# Designing a minibinder for the SUI1 domain of translation machinery-associated protein 22

The target is the SUI1 domain of translation machinery-associated protein 22 from Pyricularia oryzae.

Target sequence: VTVKRIERNKRKYVTSVSGLESFGLELKKVAKDFGKKFATGSSVTKVASGGEEIVVQGDVSDEIKEFIVEKY

Starting binder, 85 residues: SSAEEAAAIEALIQRFFRNMYPPELASPALRRRVKRRVMRRMRRLVARAGSAEEAADVLIDRGKELMNLIDRVEAEYEAEVAAAQ

Predicted starting complex, target first:
Amino acid sequence: VTVKRIERNKRKYVTSVSGLESFGLELKKVAKDFGKKFATGSSVTKVASGGEEIVVQGDVSDEIKEFIVEKY
Amino acid sequence: SSAEEAAAIEALIQRFFRNMYPPELASPALRRRVKRRVMRRMRRLVARAGSAEEAADVLIDRGKELMNLIDRVEAEYEAEVAAAQ
């Protein structure tokens, strides 16, 4: 599982979470869980390489890592 | 009660805005402009929500729309400031 913070433009960040589908998790449900936990936008997005990732609005990469360990 | 739900929804909207647009990103004047526009949009988006849980579901799904609005309002503000020089 890879969690990256990505600068979308000057000083604004999103957090990308990839690799969760290999654990059998339903990504739409996980994205909703993130959005509820962090009170922010969260959606499943397809990547150019053909997989999927979850994009969470904001710089919450450390918090997401903790949440994943606790929850899953 | 209905009043408790309305208060919970308002608190949720404030929390979403703070998380999507942290205060360190902008001057107080810019932040006031962005907050006014985005809070108005959030309230419209959740106008029919009957609970904070429903409102959260709507806001989570519309995160990209809200971030696009933030970017647009920032651009409008910067143009206004430049024109006033």

The site spans a target helix (A31, K32, G35, K36, F38), strands (R8, N9, K12, S42, Q57) and loops (R11, A39, T40, G41). The starting binder, our first running best, meets it with helix 1, helix 3 and a loop. Below, residues belong to the binder unless marked as the target's. All structures and binding outcomes here are computed predictions, not measurements.

## 1. E24K

With E24K, the binder is predicted to bind about as well as the running best. This loop position only grazes target R11, whether it holds glutamate or lysine, which probably explains why reversing its charge matters so little. E24 stays.

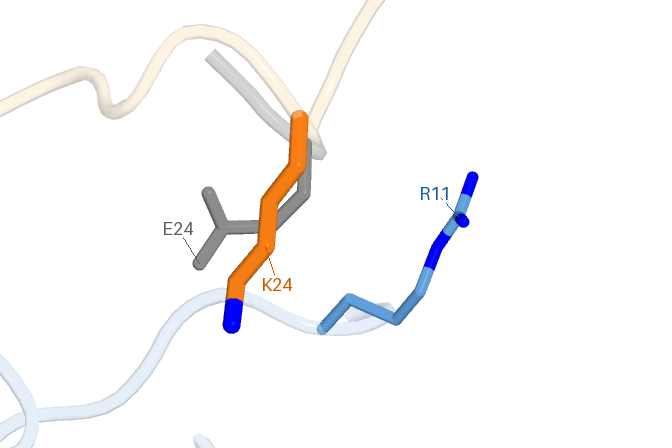
E24K beside target R11, with the old side chain gray, the new one orange and target residues blue. Here and below, any dashes link polar atoms that lie close in one sampled model; the text follows the consensus of the predictions, so the two can differ.

## 2. R15W and F16W

When introduced together, R15W and F16W severely impair predicted binding. In the running best, these helix 1 residues rest against target A39, and F16 also meets target T40. The mutant cannot be placed reliably. The tryptophans may be too bulky for this target loop, but their effects cannot be separated. Neither is kept.

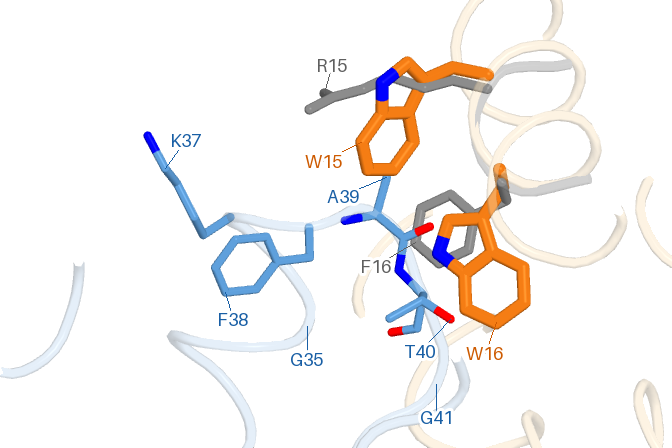
R15W and F16W laid onto the earlier design's pose, near target F38, A39, T40 and G41.

## 3. N19I

The modeled complex suggests that N19I loosens binding. N19, in helix 1, hydrogen-bonds to the backbone of target F38 and A39. Isoleucine lies against target T40 instead, while M20 loses contact with target T40 and Q57. Exposed backbone seems to need a polar partner here, and N19 stays.

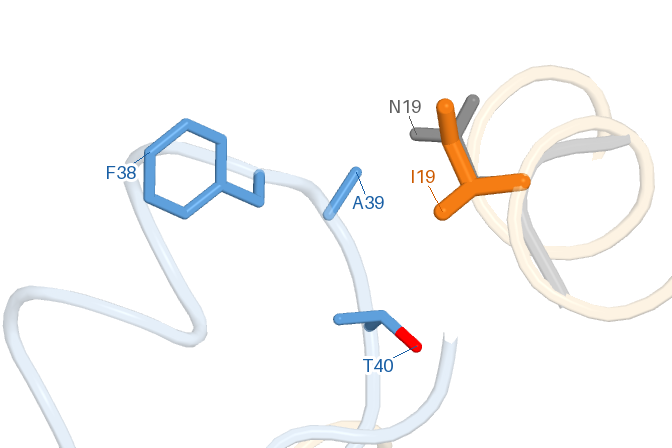
N19I with target F38, A39 and T40.

## 4. I60L and E74I

The mutant carrying I60L and E74I is judged far worse in predicted binding. Both positions lie in helix 3: I60 nestles among target K32, G35, K36 and S42, and E74 forms a salt bridge with target K12. No dependable arrangement emerges for the mutant, so altered shape, lost charge or both could be responsible. It is discarded.

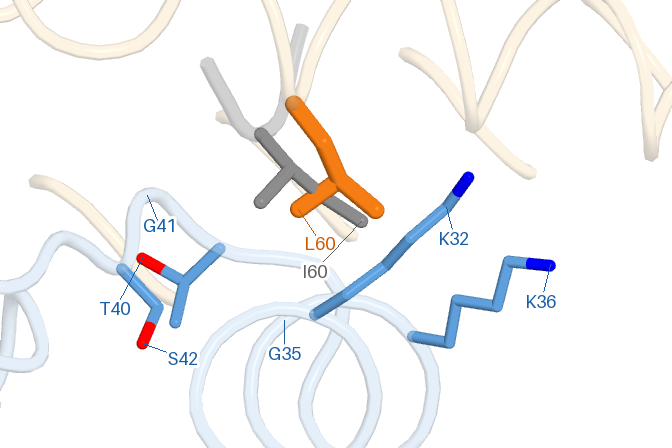
I60L among target K32, G35, K36 and S42.

## 5. N19I and M67Y

Introducing N19I with M67Y is expected to lower binding sharply. I19 touches target A39 without the former hydrogen bonds, and M20 again loses target T40 and Q57. In helix 3, Y67 lies against target R8 and Q57 as methionine does, and D57 gains a salt bridge to target K32. The loss exceeds that of N19I alone, suggesting that tyrosine adds a cost. Neither mutation is kept.

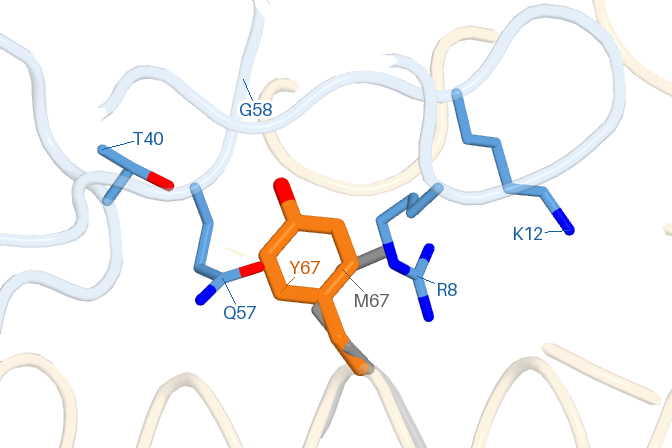
M67Y near target R8, K12 and Q57.

## 6. E24D and D71T

The mutant with E24D and D71T is one to drop, as its predicted binding is worse. Loop residue 24 still only skims target R11. In helix 3, D71 pairs with target R8 and K12, whereas neutral threonine hardly reaches that arginine. M20 also loses target T40. The missing salt bridges are the likelier cause, though neither mutation is tested alone.

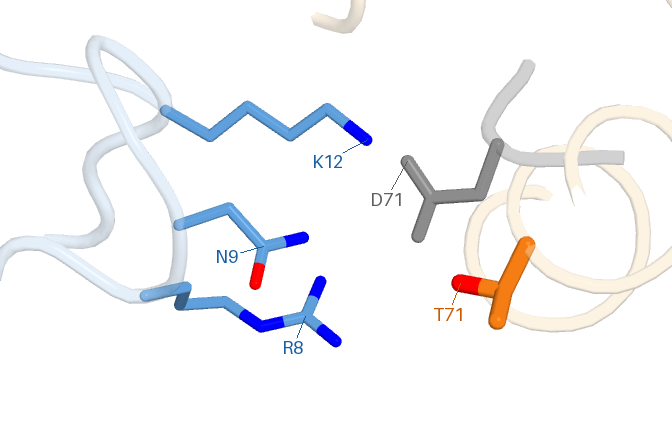
D71T with target R8, N9 and K12.

## 7. K64E

With K64E, the binder is predicted to hold the target more tightly. K64, in helix 3, has no stable target partner, but glutamate forms a salt bridge with target R8 and a hydrogen bond with target Q57. N68 also gains a hydrogen bond to target R8, and L25 and M67 settle against target K12. An acid plausibly suits this basic patch better than another positive charge. This mutant becomes the running best.

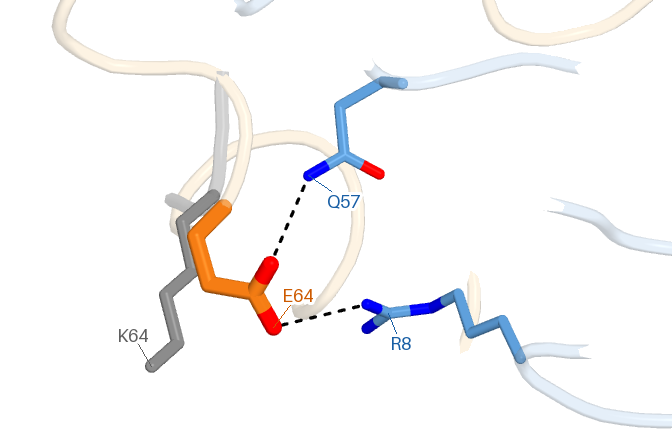
K64E with target R8 and Q57.

## 8. M67I

When introduced into this binder, M67I impairs modeled binding. Isoleucine keeps methionine's contacts with target R8 and Q57 but loses target K12, and the polar links from E64 and N68 disappear. A shorter, branched side chain may fit poorly within this network. M67 stays.

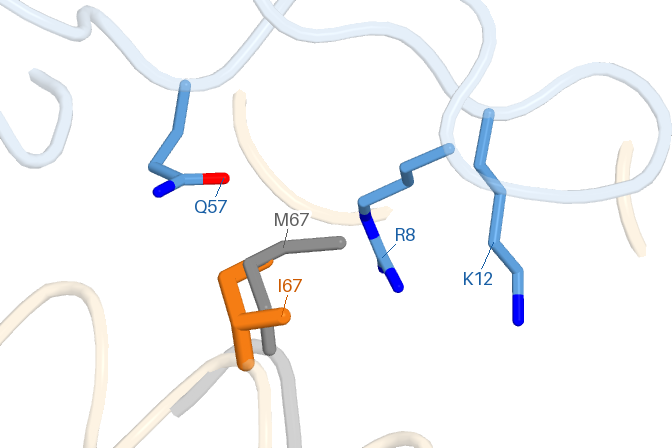
M67I with target R8, K12 and Q57.

## 9. E53D and L66I

The modeled complex suggests that E53D and L66I, both in helix 3, together tighten binding. The shorter acid keeps the salt bridge to target K36, and residue 66 has no lasting target contact in either form. N19 trades its hydrogen bond to target A39 for packing against it. These contacts do not explain the gain, and neither mutation can be credited alone. Both join K64E in the running best.

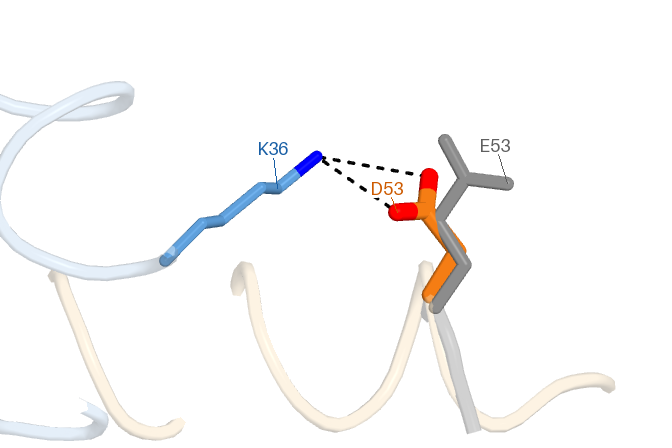
E53D beside target K36.

## 10. M67W

Compared with the running best, M67W is judged far worse in predicted binding. Tryptophan retains contact with target R8, K12 and Q57 and reaches target V14, while the G63 backbone gains a hydrogen bond to target Q57. However, M20 loses target Q57, and D71 loses a hydrogen bond to target N9. The large ring may displace its neighbors, and M67 stays.

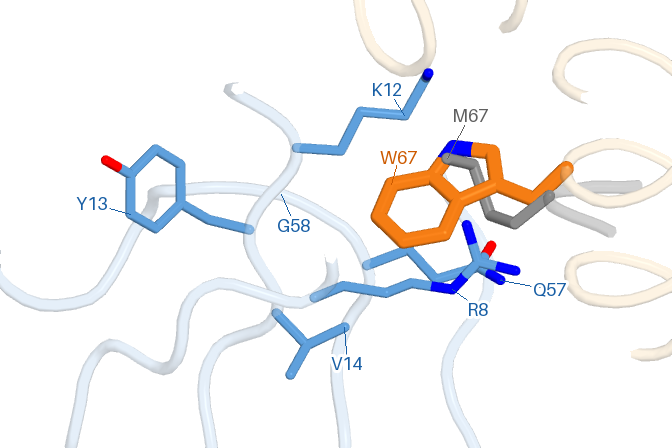
M67W near target R8, K12, V14 and Q57.

## 11. E64P

Introducing E64P is expected to lower binding. The salt bridge to target R8 and the hydrogen bond to target Q57 vanish, leaving proline just brushing target S43. This supports the value of an acid here, although proline may also strain helix 3. E64 stays.

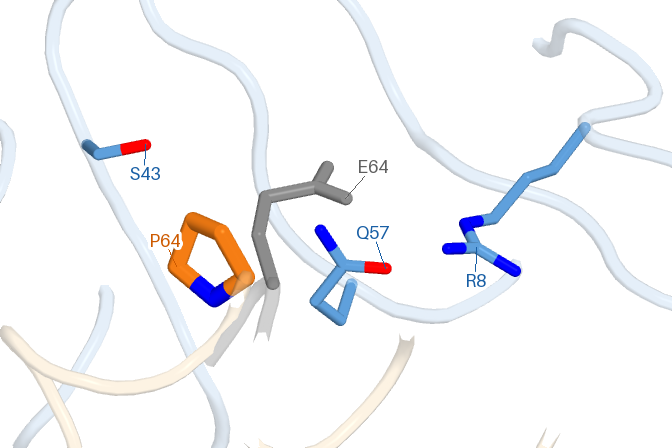
E64P with target R8, S43 and Q57.

## 12. F16R

The F16R mutant is dropped, with far weaker predicted binding. Phenylalanine covers target A39 and T40, whereas the arginine mutant has no trustworthy placement. A charged side chain is probably a poor substitute for a nonpolar ring, especially near so many basic target residues.

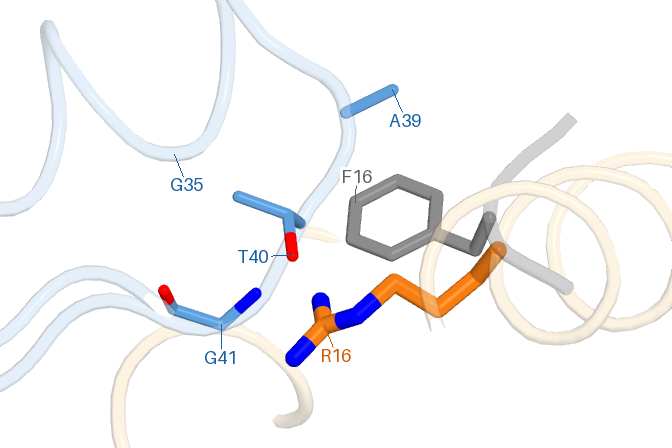
F16R near target G35, A39, T40 and G41.

## 13. I60P

With I60P, the binder is predicted to bind more loosely. Proline keeps the contact with target G35 and the backbone hydrogen bond to target S42, but no longer packs against target K32, K36 or S42. Salt bridges from D53 to target K36 and from D57 to target K32 also go, and new contacts from N19, A56 and the D57 backbone do not compensate. Lost packing and helix distortion are both plausible causes. I60 stays.

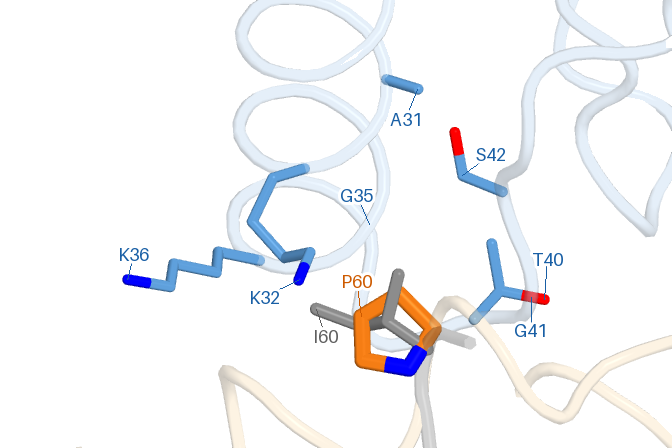
I60P among target K32, G35, K36 and S42.

## 14. F16L

When introduced into this binder, F16L greatly impairs predicted binding. Leucine still meets target A39 and T40, and N19 regains its hydrogen bond to the target A39 backbone, so the contacts do not account for the loss. A flat ring may cover this loop better than a branched chain. F16 stays.

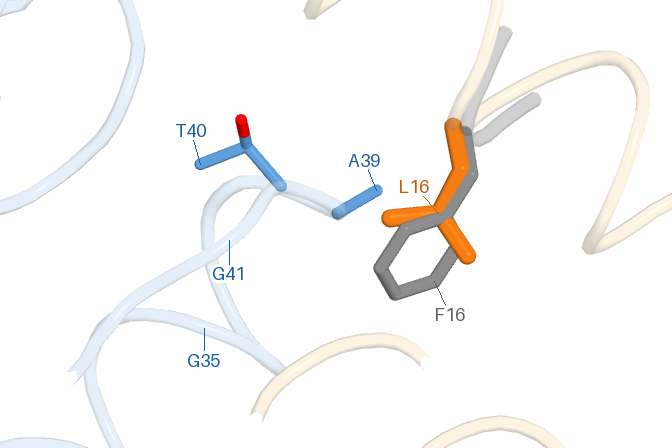
F16L near target G35, A39, T40 and G41.

## 15. L25A and D57A

The modeled complex suggests that L25A with D57A loosens binding. Loop residue L25 leans on target R11 and K12, while alanine scarcely reaches the arginine. In helix 3, A57 gives up the salt bridges to target K32 and K36. D53 also loses target K36 and I60 loses target K32, though I70 picks up target K12. Either truncation could be costly, and neither is kept.

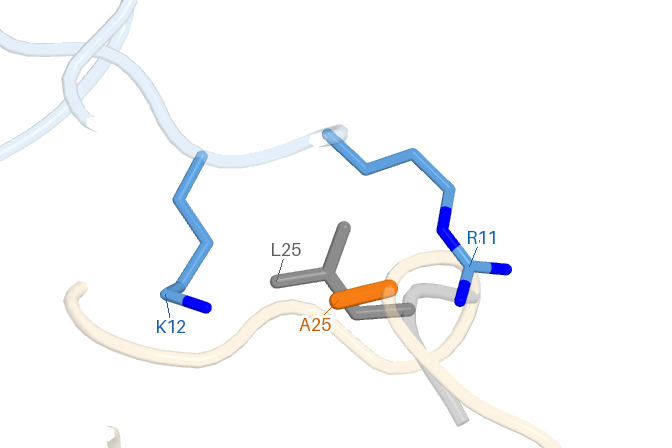
L25A with target R11 and K12.

## 16. L59Y

Against the running best, the computed binding of L59Y is far worse. This helix 3 position makes only glancing contact with target G41 before and after. D53 loses its salt bridge to target K36, while N19 regains its hydrogen bond to target A39. Tyrosine may disturb the binder's own packing, but the contacts leave the size of the loss unexplained. L59 stays.

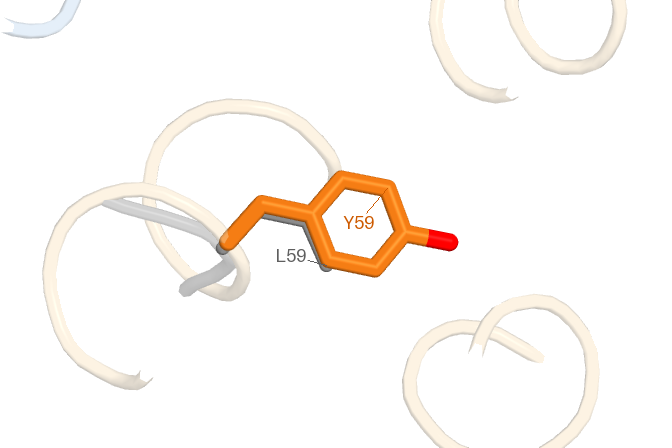
L59Y, with no target residue near enough to be drawn.

## 17. E74A

Introducing E74A is expected to lower binding steeply. The salt bridge to target K12 is lost, and alanine finds no steady partner. N19 again bonds to the target A39 backbone. The charge pair appears important even this far along helix 3, and E74 stays.

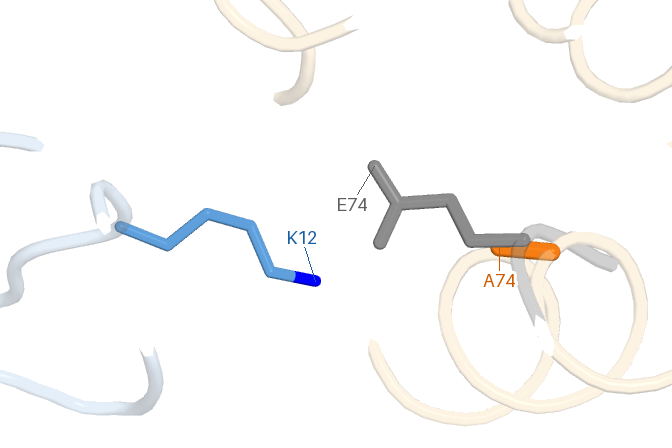
E74A beside target K12.

## What this target wants from a binder

The overall best design carries E53D, K64E and L66I, and is predicted to bind far better than the start.

Final sequence: SSAEEAAAIEALIQRFFRNMYPPELASPALRRRVKRRVMRRMRRLVARAGSADEAADVLIDRGEEIMNLIDRVEAEYEAEVAAAQ

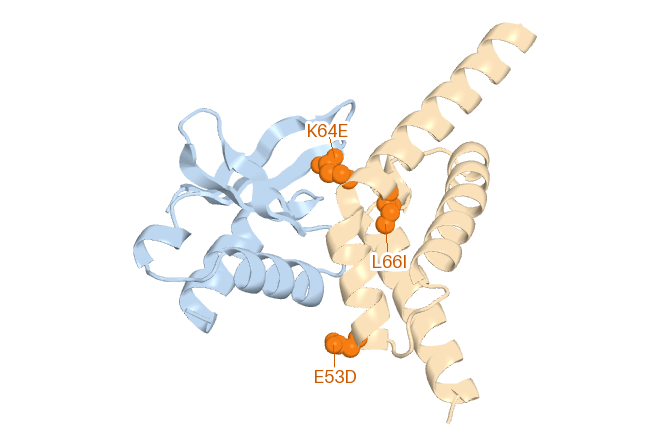
The final complex, with the target pale blue, the binder pale orange and the side chains of E53D, K64E and L66I as orange spheres.

The predictions favor an acidic face along helix 3. D53, D57 and D61 engage the patch formed by target K32 and K36, while E64, D71 and E74 engage the one formed by target R8 and K12. Among these acids, the models prefer isoleucine at 60 against the target helix and flexible, unbranched methionine at 67.

At the target loop around A39 and T40, they favor phenylalanine at binder position 16 and a hydrogen-bonding asparagine at 19, with M20 packed alongside. L25 adds contact with target R11 and K12, while position 24 tolerates a charge reversal.

The predictions argue against removing the interface acids, putting proline at 60 or 64, replacing F16 with leucine or arginine, placing isoleucine at 19 or tyrosine at 59, and using branched or aromatic side chains at 67.